Biochemist: The target is the transposase IS204/IS1001/IS1096/IS1165 zinc-finger domain-containing protein from Bacillales.

Target sequence: MNLSGIEELFTFDENVKVIHTLMESEKLFAVLKICSTHAQCPKCKRLSSSRHSRYARSVDDLPVSGHSVHLTILLQKWYCVNPECKTKIFTERLNWLSASSRKTDRLEKLIRKIGYSNNCLTAEKVCREMHIPISHDAILYRIKKEEPVQSKECPSRRTRGKDLEKNSTCPSPSERR

Starting minibinder: MDLEEKILSLLENEEDKENFKLFMKVAEKIPGTGKFFMIAIAIIFEDDDESKKKAVKTYKKAAKEIIEEEENQ

Computed backbone of the complex, before any changes:
Amino acid sequence: MNLSGIEELFTFDENVKVIHTLMESEKLFAVLKICSTHAQCPKCKRLSSSRHSRYARSVDDLPVSGHSVHLTILLQKWYCVNPECKTKIFTERLNWLSASSRKTDRLEKLIRKIGYSNNCLTAEKVCREMHIPISHDAILYRIKKEEPVQSKECPSRRTRGKDLEKNSTCPSPSERR
Amino acid sequence: MDLEEKILSLLENEEDKENFKLFMKVAEKIPGTGKFFMIAIAIIFEDDDESKKKAVKTYKKAAKEIIEEEENQ
């Protein structure tokens, strides 16, 4: 069955082509191809049109009407054409997907908002109802990674004599405290 | 152009093409094929040669067993 309206959901930028969609019970799968003809080297910023190869990434995206969304993205690697640059082969950067993430930027943003608005067990239950596949530990990791480090001074002075070394860190502040 | 043809057009060597055709034949026969389908694409486009060889061997064996079981009904 043709799902052409659904393809518009995944037009993240002008270089993305949706080449397949498949809807199952509670899952929507999509295969996206990145069709850029040039890419900017992340180190020297010079444009390259010299393609090296393709590779695939599997990522989750925002849920759609009771379906979790699973993307397979076919990306391109490029040769850096600048002989003065130490980078020889690079992957193009996408404005909607971080280089190391298994979730789109918009899904990461939603997860963080849910996590900051709830305790982690409640946040996990909300994600489950929304068909966002993430555990409470993964939510907690994201919140702790971005939690502001405060205060006027790290409590290094009061913990120095009790910690093993002065490179020990204070306990992370949390709302429970 | 169907998805198999689209993926085959991106592959450069004949061994990858033959392996992908086998994976797609099995994927069409299994209910809930979306996960197996995405795994097949991830394997065929794996950058690390050693990891790719191991994964291809494993899934090729599994695919042949599924096809043989169906034919022996």

Structural biologist: All structures and binding outcomes here are predictions, with no measurements behind them.

Biochemist: The first step changes the binder's G to M at position 34 and D to Y at position 47. What happens?

Structural biologist: Computed binding goes down sharply, so neither edit stays. G34, in helix 3, has a backbone hydrogen bond to target E24, and loop residue D47 forms a salt bridge with target K77. Tyrosine removes that charge, but the variant has no reliable placement, and either edit could be responsible.

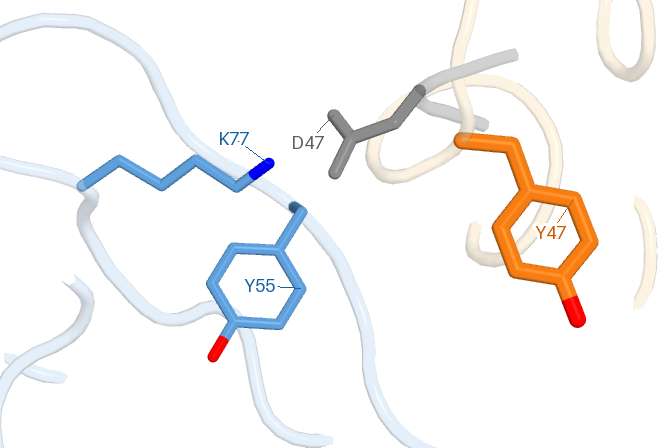
D to Y at position 47, overlaid on the earlier pose, with the old side chain gray, the new one orange and target Y55 and K77 blue. Each close-up shows one of several predicted models, with close polar atoms joined by dashes; the text counts only contacts that most of the models share.

Biochemist: What about F to L at position 37?

Structural biologist: It is predicted to bind better and becomes the best design so far. In helix 3, F37 rests against target H20 and V31, whereas the smaller leucine only grazes H20. Those reduced contacts don't explain the gain.

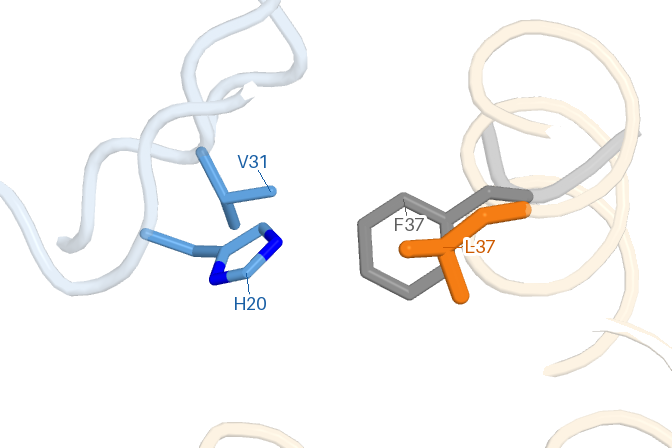
F to L at position 37, beside target H20 and V31.

Biochemist: And I to Y at position 41?

Structural biologist: The predicted effect is strongly negative, so isoleucine stays. From helix 3 it touches target T72, while the tyrosine variant cannot be placed with confidence. A large ring with a polar tip may fit poorly there.

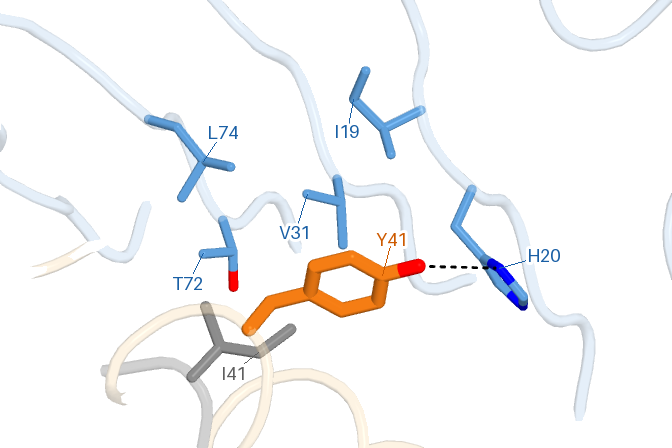
I to Y at position 41, with target I19, H20, V31, T72 and L74.

Biochemist: Next come K to F at position 6 and G to L at position 34.

Structural biologist: That pair is predicted to bind far worse and is dropped. K6, in helix 1, lies against target I19 and hydrogen-bonds to its backbone, a bond phenylalanine's side chain cannot make. No dependable pose emerges, and I can't separate that loss from the effect of leucine near target E24.

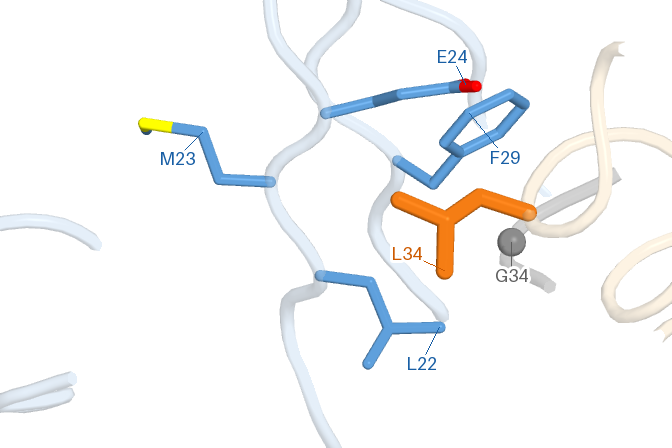
G to L at position 34, with target L22, M23, E24 and F29.

Biochemist: How about T to S at position 33, G to D at position 34, F to A at position 36 and F to H at position 45?

Structural biologist: Computed binding goes down steeply, with no convincing pose, and all four are discarded. Binder T33 and G34 both bond through their backbones to target E24, which aspartate might repel. In helix 3, F36 has no stable target contact, but F45 lies against target R54, Y55, A56 and L74, where histidine would offer less nonpolar surface. Neither explanation is tested alone.

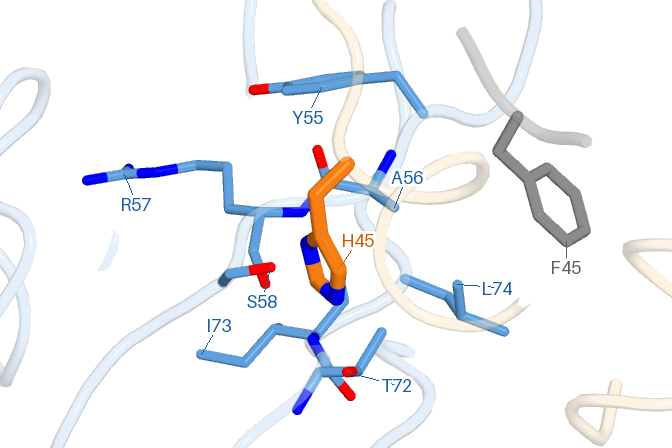
F to H at position 45, overlaid on the earlier pose, with target Y55, A56, R57, S58, T72, I73 and L74.

Biochemist: What follows from L to F at position 3 and G to Y at position 34?

Structural biologist: Computed binding goes up, and both carry forward. In helix 1, L3 touches only target H20, while F3 also reaches L22 and V31. Y34 keeps the backbone bond to target E24 and lays its side chain over L22, M23, E24 and F29. Covering this largely nonpolar patch probably helps, though neither ring earns the credit alone. Elsewhere, binder K6 gains a hydrogen bond to target H20, and binder T33 loses its bond to target E24.

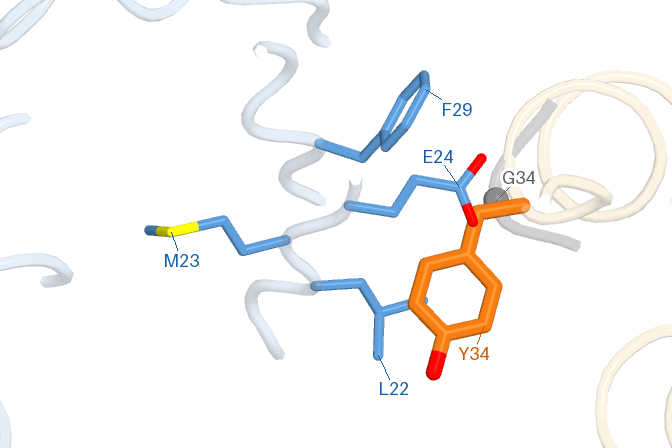
G to Y at position 34, with target L22, M23, E24 and F29.

Biochemist: Then K to P at position 35?

Structural biologist: The predicted effect is negative, so lysine remains. Either residue touches target F29. Binder F45 and E46 gain hydrogen bonds, but K6 loses its bond to target H20, and D47 its backbone pairing with target R54. Proline's rigid backbone may subtly reposition helix 3.

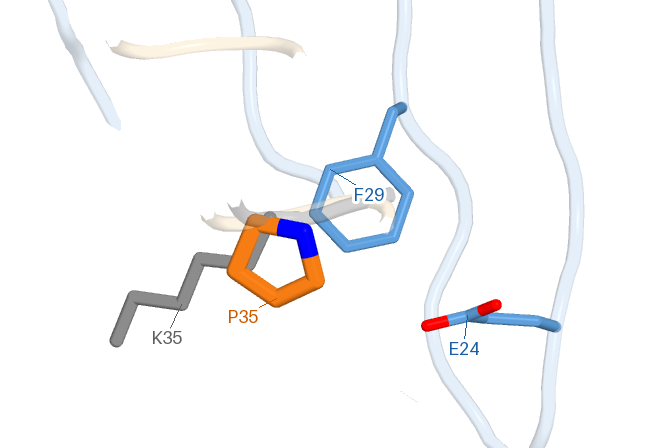
K to P at position 35, beside target E24 and F29.

Biochemist: What of F to T at position 36 with E to Y at position 70?

Structural biologist: The variant is predicted to bind much worse and is set aside. Neither F36 in helix 3 nor E70 in helix 4 consistently touches the target, yet the pose becomes uncertain. The contacts offer no explanation.

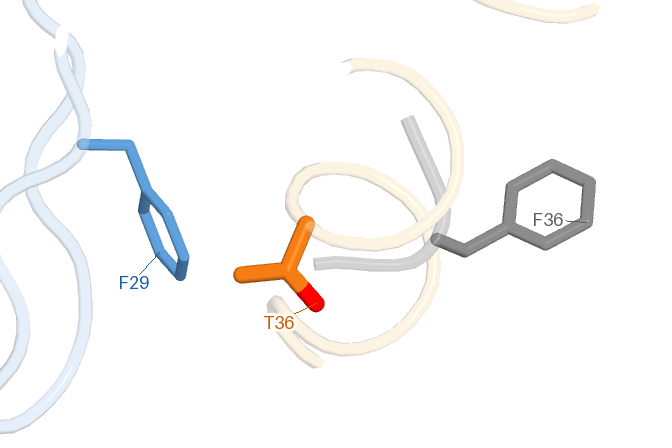
F to T at position 36, overlaid on the earlier pose, with target F29.

Biochemist: Now I to N at position 30, Y to A at position 34 and A to N at position 42?

Structural biologist: Computed binding goes down, and the best design so far stands. Loop position 30 has no lasting target contact either way, and position 42 in helix 3 only skims the surface. A34 still contacts target L22, E24 and F29 but loses M23, while binder F3 loses target L22. Thinner coverage of that patch is a plausible cause.

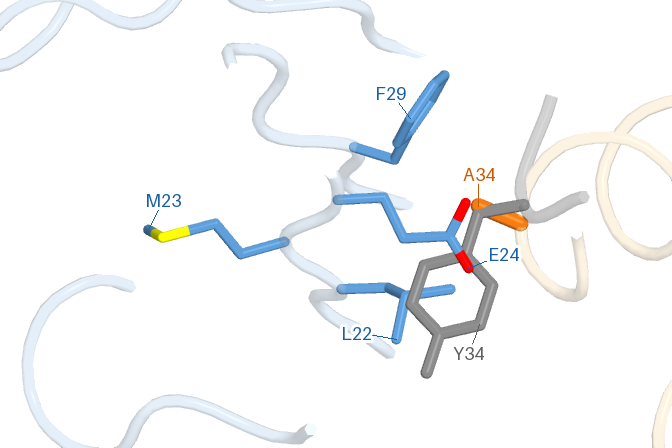
Y to A at position 34, with target L22, M23, E24 and F29.

Biochemist: And F to S at position 3, A to Y at position 42 and D to Y at position 47?

Structural biologist: The predicted effect is strongly negative, and none is kept. Serine gives up F3's contacts with target H20, L22 and V31. D47, by now salt-bridged and hydrogen-bonded to target R54, is also gone. The binder adopts another pose, with Y42 against target L22 and E24, and Y47 against target H20 and L22. These new contacts apparently don't compensate.

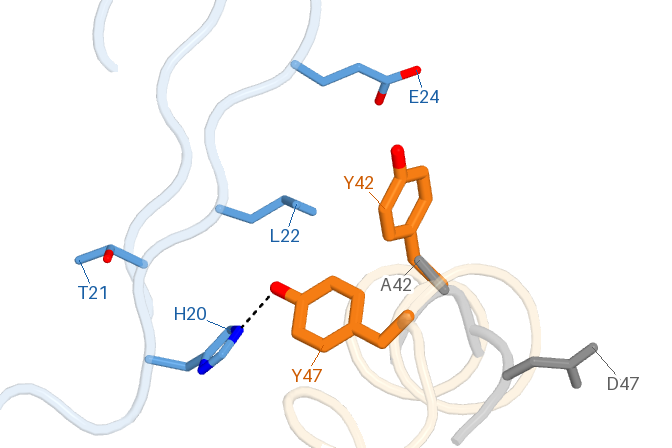
D to Y at position 47 and A to Y at position 42, with the old binder overlaid on the new pose beside target H20, T21, L22 and E24.

Biochemist: The next step has Y to I at position 34, A to V at position 42 and D to N at position 48.

Structural biologist: This is predicted to bind better, making it the best design so far. I34 loses target M23 but retains L22, F29 and the backbone bond to E24, so a ring isn't essential. V42 settles against target A56, which alanine only brushes, and binder I41 regains target T72. Loop position 48 has no regular partner before or after. The branched side chains may fit more snugly, but no edit is isolated.

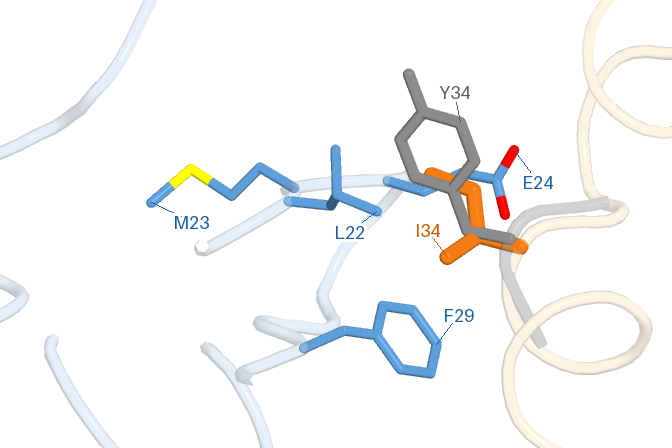
Y to I at position 34, with target L22, M23, E24 and F29.

Biochemist: What do F to Q at position 3 and I to L at position 41 do?

Structural biologist: Computed binding goes down a long way, so both are rejected. Polar glutamine replaces the ring covering target H20, L22 and V31, and leucine changes the branching beside target T72. Either might weaken packing, but there is no trustworthy pose to inspect.

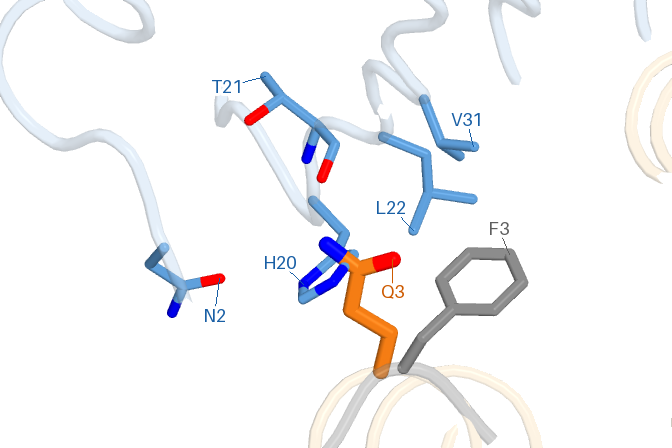
F to Q at position 3, overlaid on the earlier pose, with target N2, H20, T21, L22 and V31.

Biochemist: Consider L to I at position 11, D to N at position 16, I to F at position 34 and V to I at position 42.

Structural biologist: Together they are predicted to bind far worse and aren't retained. Loop position 11 loses a faint contact with target R54, and position 16, in helix 2, loses its salt bridge to that arginine. F34 adds target M23 but lacks the backbone bond to E24, while I42 adds target T72. I infer that the lost polar interactions outweigh the added packing.

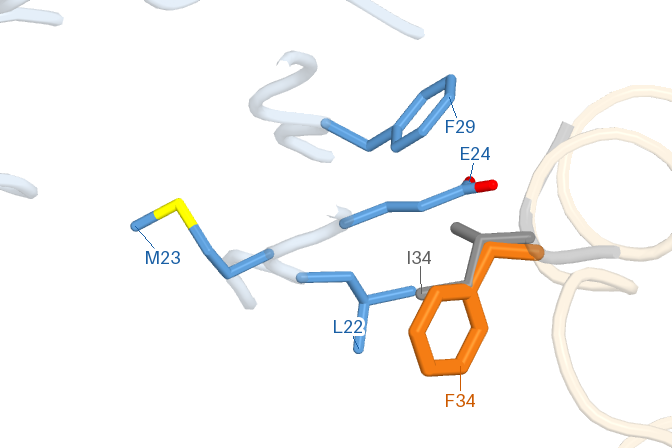
I to F at position 34, with target L22, M23, E24 and F29.

Biochemist: What about E to Y at position 70 alone?

Structural biologist: The predicted effect is strongly negative, so glutamate stays. E70 has no persistent target contact, yet this edit suffices to leave the pose unresolved. An effect on the binder's fold or charge is possible, but the contacts don't tell us.

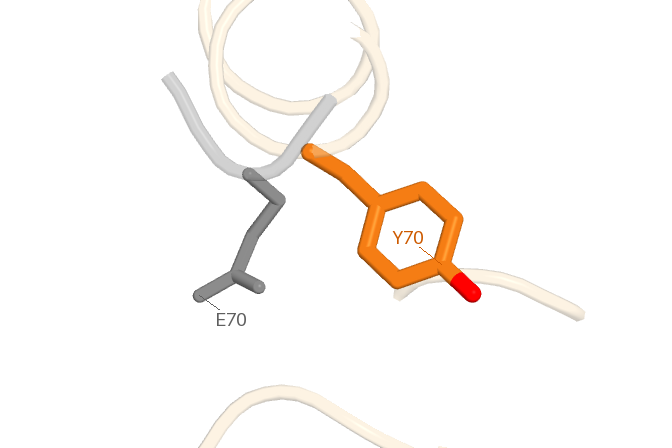
E to Y at position 70, overlaid on the earlier pose, with no target residue near enough to draw.

Biochemist: And L to N at position 11 with D to N at position 16?

Structural biologist: Computed binding goes down sharply, and neither carries forward. Both original residues meet target R54, and the variant finds no credible placement. Neutralizing D16 again accompanies a large drop, suggesting its salt bridge matters, although position 11 changes both times too.

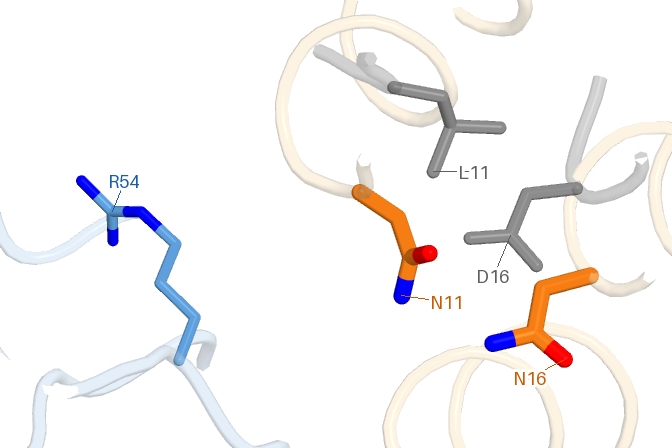
D to N at position 16 and L to N at position 11, with target R54.

Biochemist: Next are L to I at position 22, A to G at position 40, D to S at position 47 and S to K at position 51.

Structural biologist: The predicted effect is positive, and all four are kept. Binder positions 22, 40 and 51, in helices 2, 3 and 4, make no sustained target contact before or after. S47 preserves a hydrogen bond to the backbone of target R54 but gives up aspartate's salt bridge, backbone pairing and packing. That charge seems dispensable here, though the contacts leave the gain unexplained.

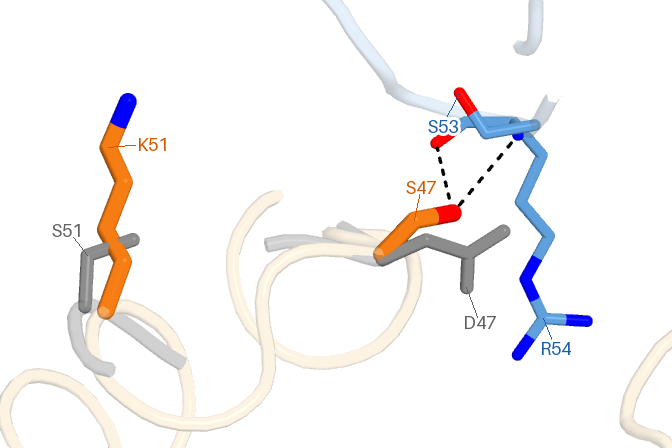
D to S at position 47 and S to K at position 51, with target S53 and R54.

Biochemist: How do F to L at position 3, K to E at position 6, I to L at position 34 and M to S at position 38 fare?

Structural biologist: The combination is predicted to bind much worse and is dropped. The pose shifts, L3 misses target L22, and L34 lacks the backbone bond to target E24. E6 trades lysine's hydrogen bonds for salt bridges to target K17 and K33. In helix 3, S38 loses methionine's contact with target V31 but hydrogen-bonds to target S58, H70 and T72. Binder D16 also loses its salt bridge. The new polar contacts, which must compete with water, may not repay these losses.

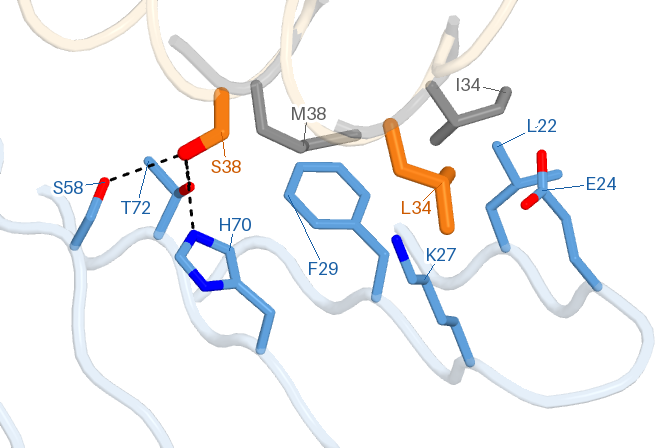
I to L at position 34 and M to S at position 38, with target L22, E24, K27, F29, S58, H70 and T72.

Biochemist: And F to Y at position 3?

Structural biologist: Computed binding goes down steeply, so phenylalanine stays. F3 sits on target H20, L22 and V31, whereas Y3 has no stable partner and the binder lies differently. Tyrosine adds only a hydroxyl, which may be too bulky or too costly to bury there.

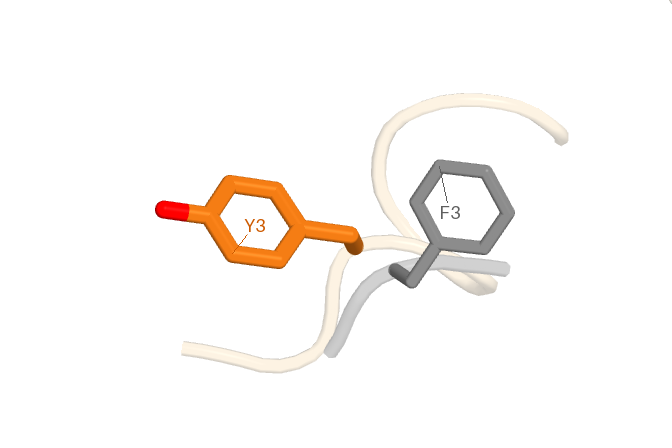
F to Y at position 3, with the old binder overlaid on the new pose and no target residue near enough to draw.

Biochemist: Which design is best overall?

Structural biologist: The one from step sixteen, which has a confidently modelled interface and is predicted to bind far better than the start.

Its sequence: MDFEEKILSLLENEEDKENFKIFMKVAEKIPGTIKFLMIGIVIIFESNDEKKKKAVKTYKKAAKEIIEEEENQ

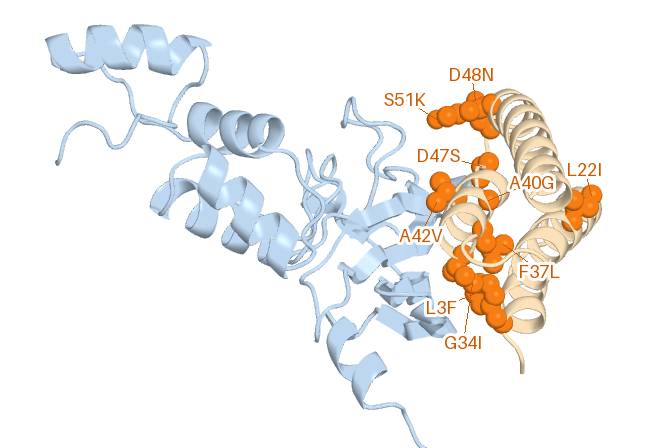
The final complex, with the target pale blue, the binder pale orange and side chains that differ from the start as orange spheres.

Biochemist: So what does this target want from a binder?

Structural biologist: The predictions favor nonpolar coverage of its strands: phenylalanine at binder position 3 against target H20, L22 and V31, and isoleucine or tyrosine at position 34 against target L22 and F29, with a backbone bond to E24. Along helix 3, they favor leucine over phenylalanine at 37, and retain M38 on target F29 and V31, I41 on target T72, V42 on target A56, and F45 on target R54 and L74. Around these, they favor lysine at 6 bonding to target I19 and H20, and aspartate at 16 and serine at 47 engaging target R54. Many of these preferences rest on combined edits. The clearest things to avoid, from single edits, are tyrosine at binder position 3, 41 or 70 and proline at 35.